The target is a bacterial Peptidase C39-like domain-containing protein.

Target sequence: MIPVKQSKLYMKDGIHNGNCFAACLASLLEIPLWMVPPFDDMFGRGDWRPRVDEWLKRLFNSQLVRWDEGDEPEEFPEFYIASGLSQRGVQHAVIYSKGVMIHDPHYSDSGIAKVDWVWYLVPSE

Starting binder sequence: QKKKKLLEKVLALAELLFEWALEFLDNVGKDNDDDEENEKRKKKVLEVFVDYLKFFRDAIFFFFFQ

Backbone model:
């Protein structure tokens, strides 16, 4: 894991979304942020997830797994993405390790109130 | 060794972006285009593709050819 800061902030103008999730992916994959396509902007909310999966498989032979409550994996990877409500009132993504936030892509470093769900990467096949 | 691995991924991404652009252009011709807001959305998506491709090109030059 190599910490990557987000380059865009969420704005309440209804037009601009922050890119904290992209920064989290770049951090896990140890790539520059410019290697992460702007999936939300290119494909919209309904279609971005299959495109992320396609990108991960093509470039990294990996797949993205979401964990909510219920089906807890026996063990998370050493590094994973945790999503939760930020102090700014928006859903935010940060990097966790062993239940502790180790990187917040937002410059405030203020994290999330609690973990609402998790994303993690696993090898394909 | 590290730059070589990144370059391989950059090339794979360029191929994927090209495939996505072709797919988008093909779908633009099939969608209902009598809806003004839908045409606005399609134009915005095309602008996003072009802007990202330009940014990606510039990032490649900065990263590998400086």
């Amino acid at each position: 894991m190599i910490p990557v800061k987000q380059s865009k902030l969420y704005m309440k103008d209804g037009i601009h979304n922050g890119n904290c999730f992209a920064a989290c992916l770049a951090s896990l994959l140890e790539i520059p942020l410019w290697m992460v396509p702007p999936f939300d902007d290119m494909f919209g909310r309904g279609d971005w997830r299959p495109r992320v999966d396609e990108w991960l498989k093509r470039l990294f032979n990996s797949q993205l797994v979401r964990w909510d409550e219920g089906d807890e994996p026996e063990e998370f990877p050493e590094f994973y993405i945790a999503s939760g409500l930020s102090q700014r009132g928006v859903q935010h993504a940060v990097i966790y390790s062993k239940g502790v936030m180790i990187h917040d892509p937002h410059y405030s470093d203020s994290g999330i109130a609690k973990v609402d769900w998790v994303w993690y990467l696993v090898p394909s096949e | 060794q590290k730059k070589k691995k990144l370059l391989e991924k950059v090339l794979a991404l360029a191929e994927l972006l090209f495939e996505w652009a072709l797919e988008f252009l093909d779908n633009v011709g099939k969608d209902n285009d009598d809806d003004e807001e839908n045409e606005k959305r399609k134009k915005k998506v095309l602008e996003v593709f072009v802007d990202y491709l330009k940014f990606f090109r510039d990032a490649i030059f900065f990263f590998f050819f400086q």

Every structure and binding effect here is a computational prediction, with no experimental measurement behind it.

## Trial 1: Positions 6 and 44

We begin with L6M in the binder's first helix and K44R in its second, and the pair is predicted to stabilize the complex. Leu6 rests against the target's Pro32 and Met35. Methionine, longer and more flexible, keeps both and also reaches the target's Trp34, while binder Tyr52 picks up target Met42. Neither residue at position 44 makes lasting contact, so Met6 is the likelier contributor, though we cannot separate the two. Both mutations carry forward into the current lead.

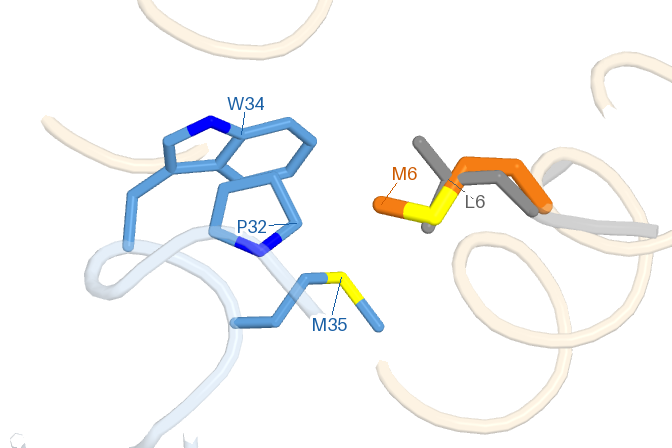
L6M beside target Pro32, Trp34 and Met35, with the old side chain in gray, the new in orange and target residues in blue. Only one of the repeated predictions is pictured each time, with dashes for its possible hydrogen bonds; the text counts only contacts that most of the models share.

## Trial 2: Positions 10, 27 and 59

With V10T, N27K and A59I, the binder is predicted to bind worse than the current lead. Val10 touches the target's Trp34 and Met35, but the more polar threonine keeps only Trp34. Position 27 stays off the interface. In the second helix, Ile59 meets Trp34 as alanine did, yet binder Ile60 and Phe63 lose that ring, perhaps because the larger neighbor holds them away. We keep none of these.

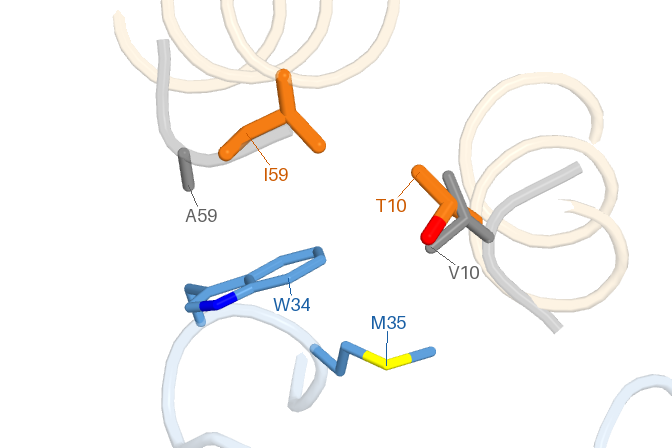
V10T and A59I with target Trp34 and Met35.

## Trial 3: Positions 59 and 63

Pairing A59I with F63L is predicted to destabilize the complex greatly. Ile59 still touches the target's Trp34, but Leu63 loses the contact that phenylalanine made there, and binder Ile60 lets go too. The tryptophan's broad, flat ring may need several side chains fitted closely around it. The current lead stands.

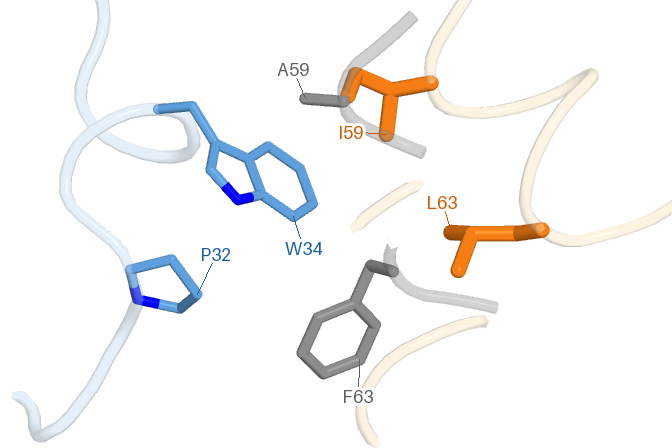
A59I and F63L with target Pro32 and Trp34.

## Trial 4: Positions 16, 48 and 63

Next come L16A, V48I and F63M, a variant predicted to bind far worse. In the current lead, Leu16 lies against the target's Glu54 and Trp55, Val48 against Asp41 and Met42, and Phe63 against Trp34. The variant has no reliable modelled placement, so its contacts are unknown. Shortening Leu16 could leave a cavity, but any of the three might be responsible, and all are dropped.

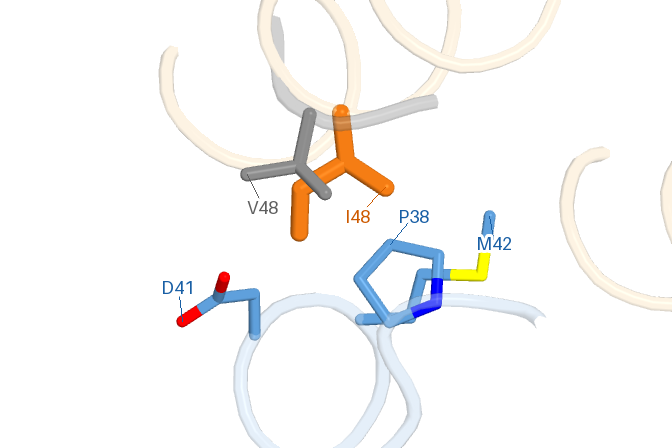
V48I, laid onto the earlier design's pose, with target Pro38, Asp41 and Met42.

## Trial 5: Positions 23, 56 and 59

The combination of E23P, F56V and A59I is predicted to destabilize the complex. Glu23, in the first helix, forms a salt bridge with the target's Arg51. Proline gives that up, and it also lacks the backbone amide hydrogen that a helix relies on. Val56 falls short of the target's Trp34, which Phe56 reached, although Ile59 stays in touch. With both charge pairing and aromatic packing reduced, we keep the current lead.

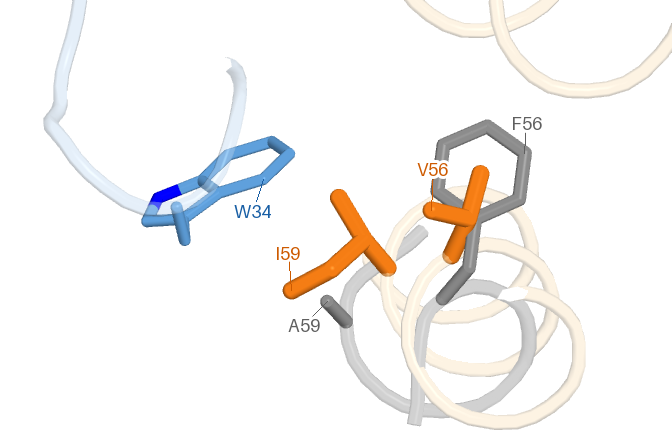
A59I and F56V near target Trp34, with the old binder laid onto the new pose.

## Trial 6: Positions 9, 49 and 52

For K9F, F49V and Y52V together, the prediction is much worse binding. Lys9 had hydrogen-bonded to the backbone of target Leu59 and leaned on Phe60. In the second helix, Phe49 covered the target's Met42 and Phe43, while Tyr52 hydrogen-bonded to the Trp34 backbone and lay across Pro37, Pro38 and Met42. Valines plausibly cannot replace these rings, but the variant's position is too uncertain to tell. It is set aside.

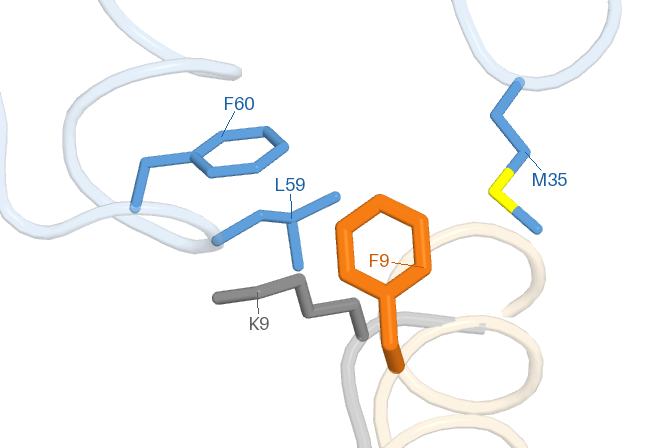
K9F with target Met35, Leu59 and Phe60.

## Trial 7: Positions 60 and 63

I60L and F63L, near the end of the second helix, are predicted to destabilize the complex severely. Both original residues touch the target's Trp34, and neither leucine holds a steady contact. Since the replacements are still hydrophobic, shape and reach appear to matter here. Neither is retained.

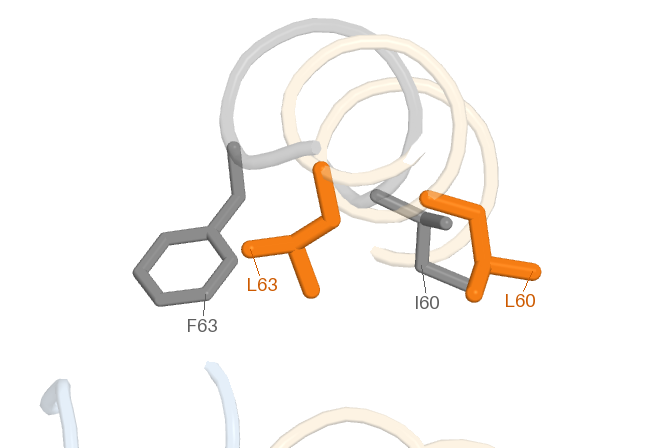
F63L and I60L, with the old binder laid onto the new pose and no target residue close enough to draw.

## Trial 8: Positions 12 and 49

A binder carrying A12R and F49V is predicted to bind far worse. Arg12, in the first helix, keeps alanine's contact with target Leu59 and adds Arg58, bringing two positive side chains together. Val49 only grazes the target's Met42 and loses Phe43. A new salt bridge from binder Arg44 to target Asp41 apparently cannot compensate, and the current lead remains.

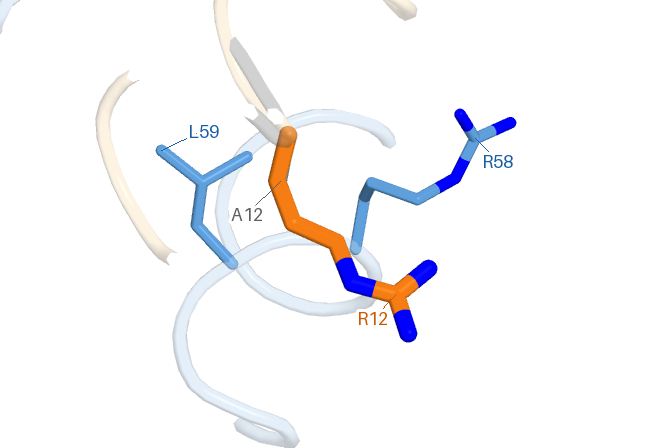
A12R with target Arg58 and Leu59.

## Trial 9: Positions 6, 16 and 59

Now take M6D, L16A and A59L, which are predicted to destabilize the complex sharply. No dependable pose emerges, so we can only reason from the old contacts. Aspartate puts a charge where Met6 sat among the target's nonpolar Pro32, Trp34 and Met35. Ala16 offers less surface to target Trp55, and Leu59 adds bulk beside target Trp34. All three are discarded.

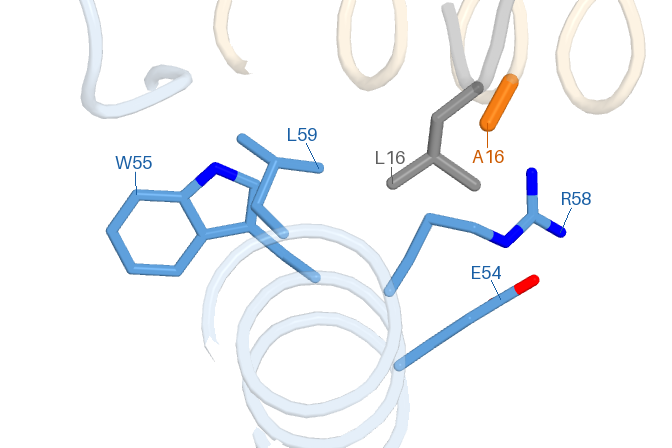
L16A, laid onto the earlier design's pose, with target Glu54, Trp55, Arg58 and Leu59.

## Trial 10: Positions 1, 9 and 35

With Q1S, K9L and D35S, the binder is predicted to bind better. Positions 1 and 35 sit in binder loops and make no sustained target contact before or after. Leu9 gives up lysine's hydrogen bond to the backbone of target Leu59, but packs against that residue as well as Phe60. A nonpolar side chain probably suits this greasy patch, although the serines may contribute indirectly. All three join the current lead.

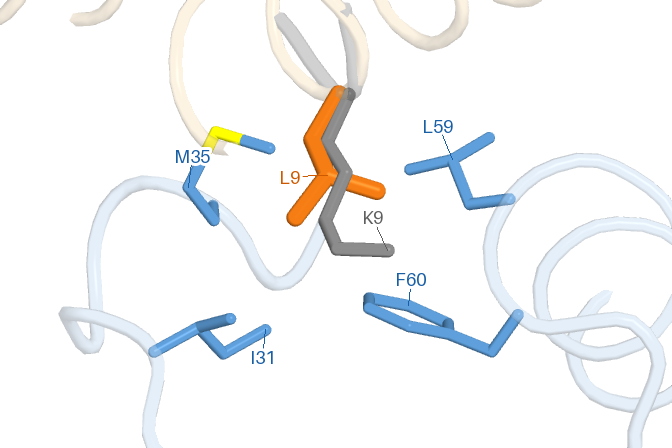
K9L with target Ile31, Met35, Leu59 and Phe60.

## Trial 11: Positions 15, 44 and 55

Introducing E15D, R44E and F55W is predicted to destabilize the complex. Asp15, in the first helix, preserves glutamate's salt bridge to target Arg58. Position 44 remains out of contact, and the binder's new Trp55 meets target Trp34 just as phenylalanine did. The contacts do not explain this result, and we leave the current lead unchanged.

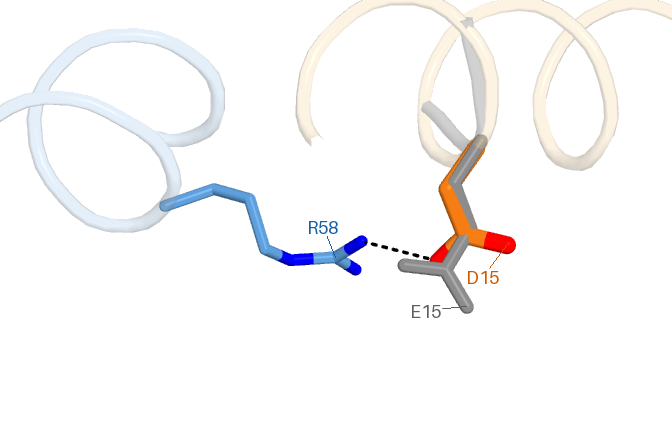
E15D with target Arg58.

## Trial 12: Positions 9, 52 and 59

Much worse binding is predicted for L9I, Y52I and A59E. Ile9 keeps the target's Phe60 but loses Leu59. Ile52 still touches target Pro38 and Met42, but misses Pro37 and has no hydroxyl to hydrogen-bond with the Trp34 backbone. Glu59 sets a charge against that tryptophan's ring. Each change could plausibly hurt, and none is kept.

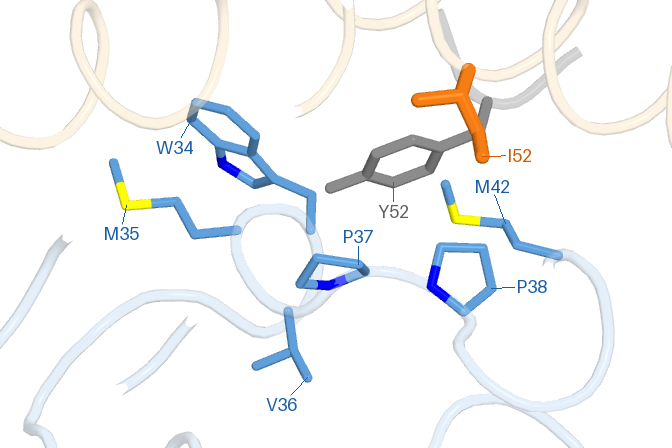
Y52I with target Trp34, Met35, Val36, Pro37, Pro38 and Met42.

## Trial 13: Positions 10, 49 and 59

The set V10L, F49W and A59V is predicted to bind worse. Trp49 retains the target's Met42 and Phe43 and adds a hydrogen bond to the Met42 backbone. However, Leu10 loses target Met35, and although Leu10 and Val59 both touch target Trp34, binder Phe56, Ile60 and Phe63 all come away from it. Added bulk around that ring may outweigh the new bond, so the current lead stays.

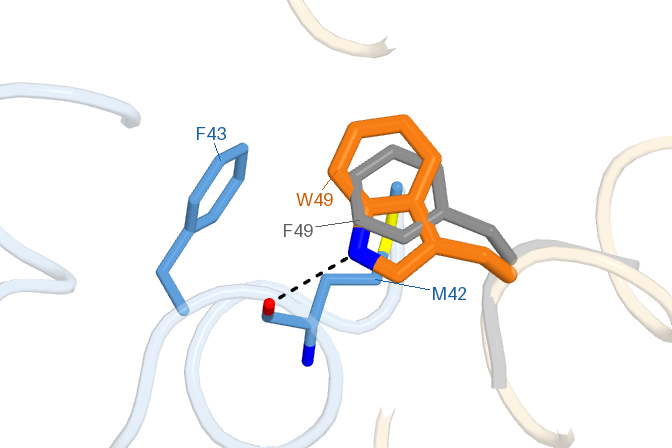
F49W with target Met42 and Phe43.

## Trial 14: Positions 16 and 19

Together, L16W and E19K in the first helix are predicted to destabilize the complex greatly. Trp16 keeps target Trp55 and extends to Pro37, Phe39, Met42 and Phe43. Meanwhile binder Trp20 loses target Pro37, Phe39 and Arg51, suggesting that the two rings compete for one hollow. Lys19 also turns a salt bridge with target Arg58 into a meeting of like charges. We drop both.

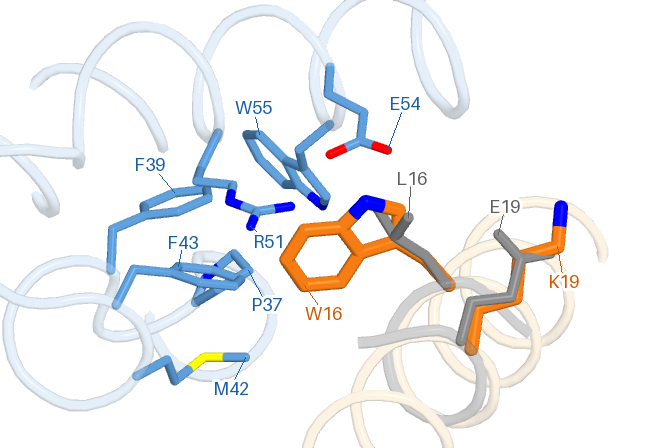
L16W and E19K with target Pro37, Phe39, Met42, Phe43, Arg51, Glu54 and Trp55.

## Trial 15: Positions 19 and 49

The E19R and F49L variant is predicted to bind much worse. Glu19 sits near the target's negative Glu54 while pairing with Arg58, and arginine switches that salt bridge to Glu54. Leu49 loses target Phe43 and scarcely brushes Met42, as valine did earlier. That repetition suggests position 49 needs a large ring, though the charge reversal may share the cost. Neither mutation carries forward.

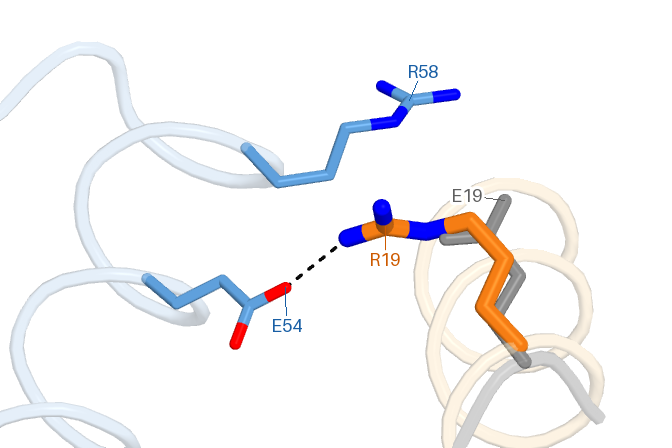
E19R with target Glu54 and Arg58.

## Trial 16: Positions 19, 56 and 60

Combining E19A, F56Y and I60F is predicted to destabilize the complex strongly. Ala19 removes the like-charge encounter with target Glu54, but also the salt bridge to Arg58. Tyr56 maintains contact with target Trp34, whereas Phe60 only skims the ring that isoleucine rested on. Either loss could matter, and the current lead is retained.

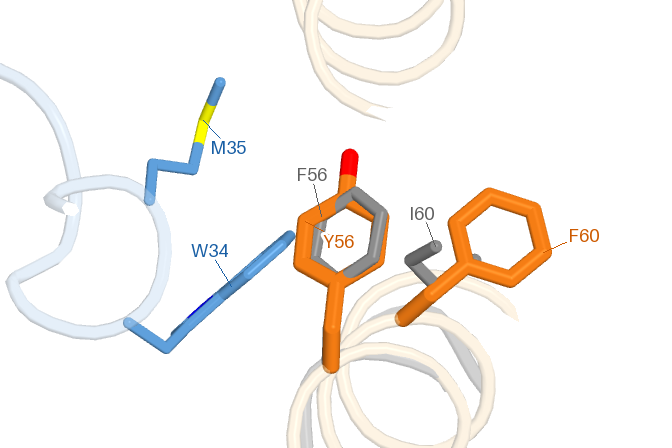
F56Y and I60F with target Trp34 and Met35.

## What the target wants

The best design overall comes from trial 10 and carries Q1S, L6M, K9L, D35S and K44R. It is predicted to bind far better than the starting binder, with a confidently modelled interface.

Final sequence: SKKKKMLELVLALAELLFEWALEFLDNVGKDNDDSEENEKRKKRVLEVFVDYLKFFRDAIFFFFFQ

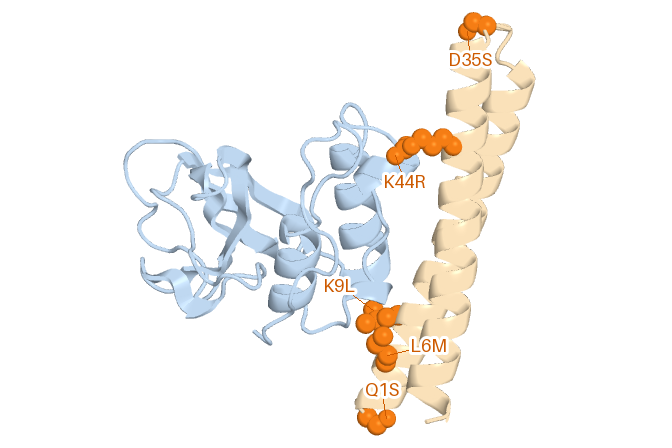
The final complex, with the target in pale blue, the binder in pale orange and side chains that differ from the start as orange spheres.

Because mutations always came in groups, preferences at single positions are inferences. The predictions favor a close, nonpolar fit around the target's Trp34, supplied by binder Met6, Val10, Phe55, Phe56, Ile60 and Phe63, with a small alanine at 59. They also favor binder Leu9 against target Leu59 and Phe60, and binder Leu16 against target Trp55.

Large aromatic rings carry the neighboring surface. Binder Trp20 lies against target Pro37, Phe39 and Phe43 and hydrogen-bonds to Glu54. Binder Phe49 covers target Met42 and Phe43, and binder Tyr52 combines packing on the target's Pro37 and Pro38 with a hydrogen bond to the Trp34 backbone. For charge pairing, the predictions favor binder glutamates at 15 and 19 facing target Arg58, and at 23 facing Arg51.

What they disfavor is shrinking the binder's aromatic residues, enlarging Ala59, crowding Trp20, removing the negative charge at 19, or placing a charge against the target's Trp34.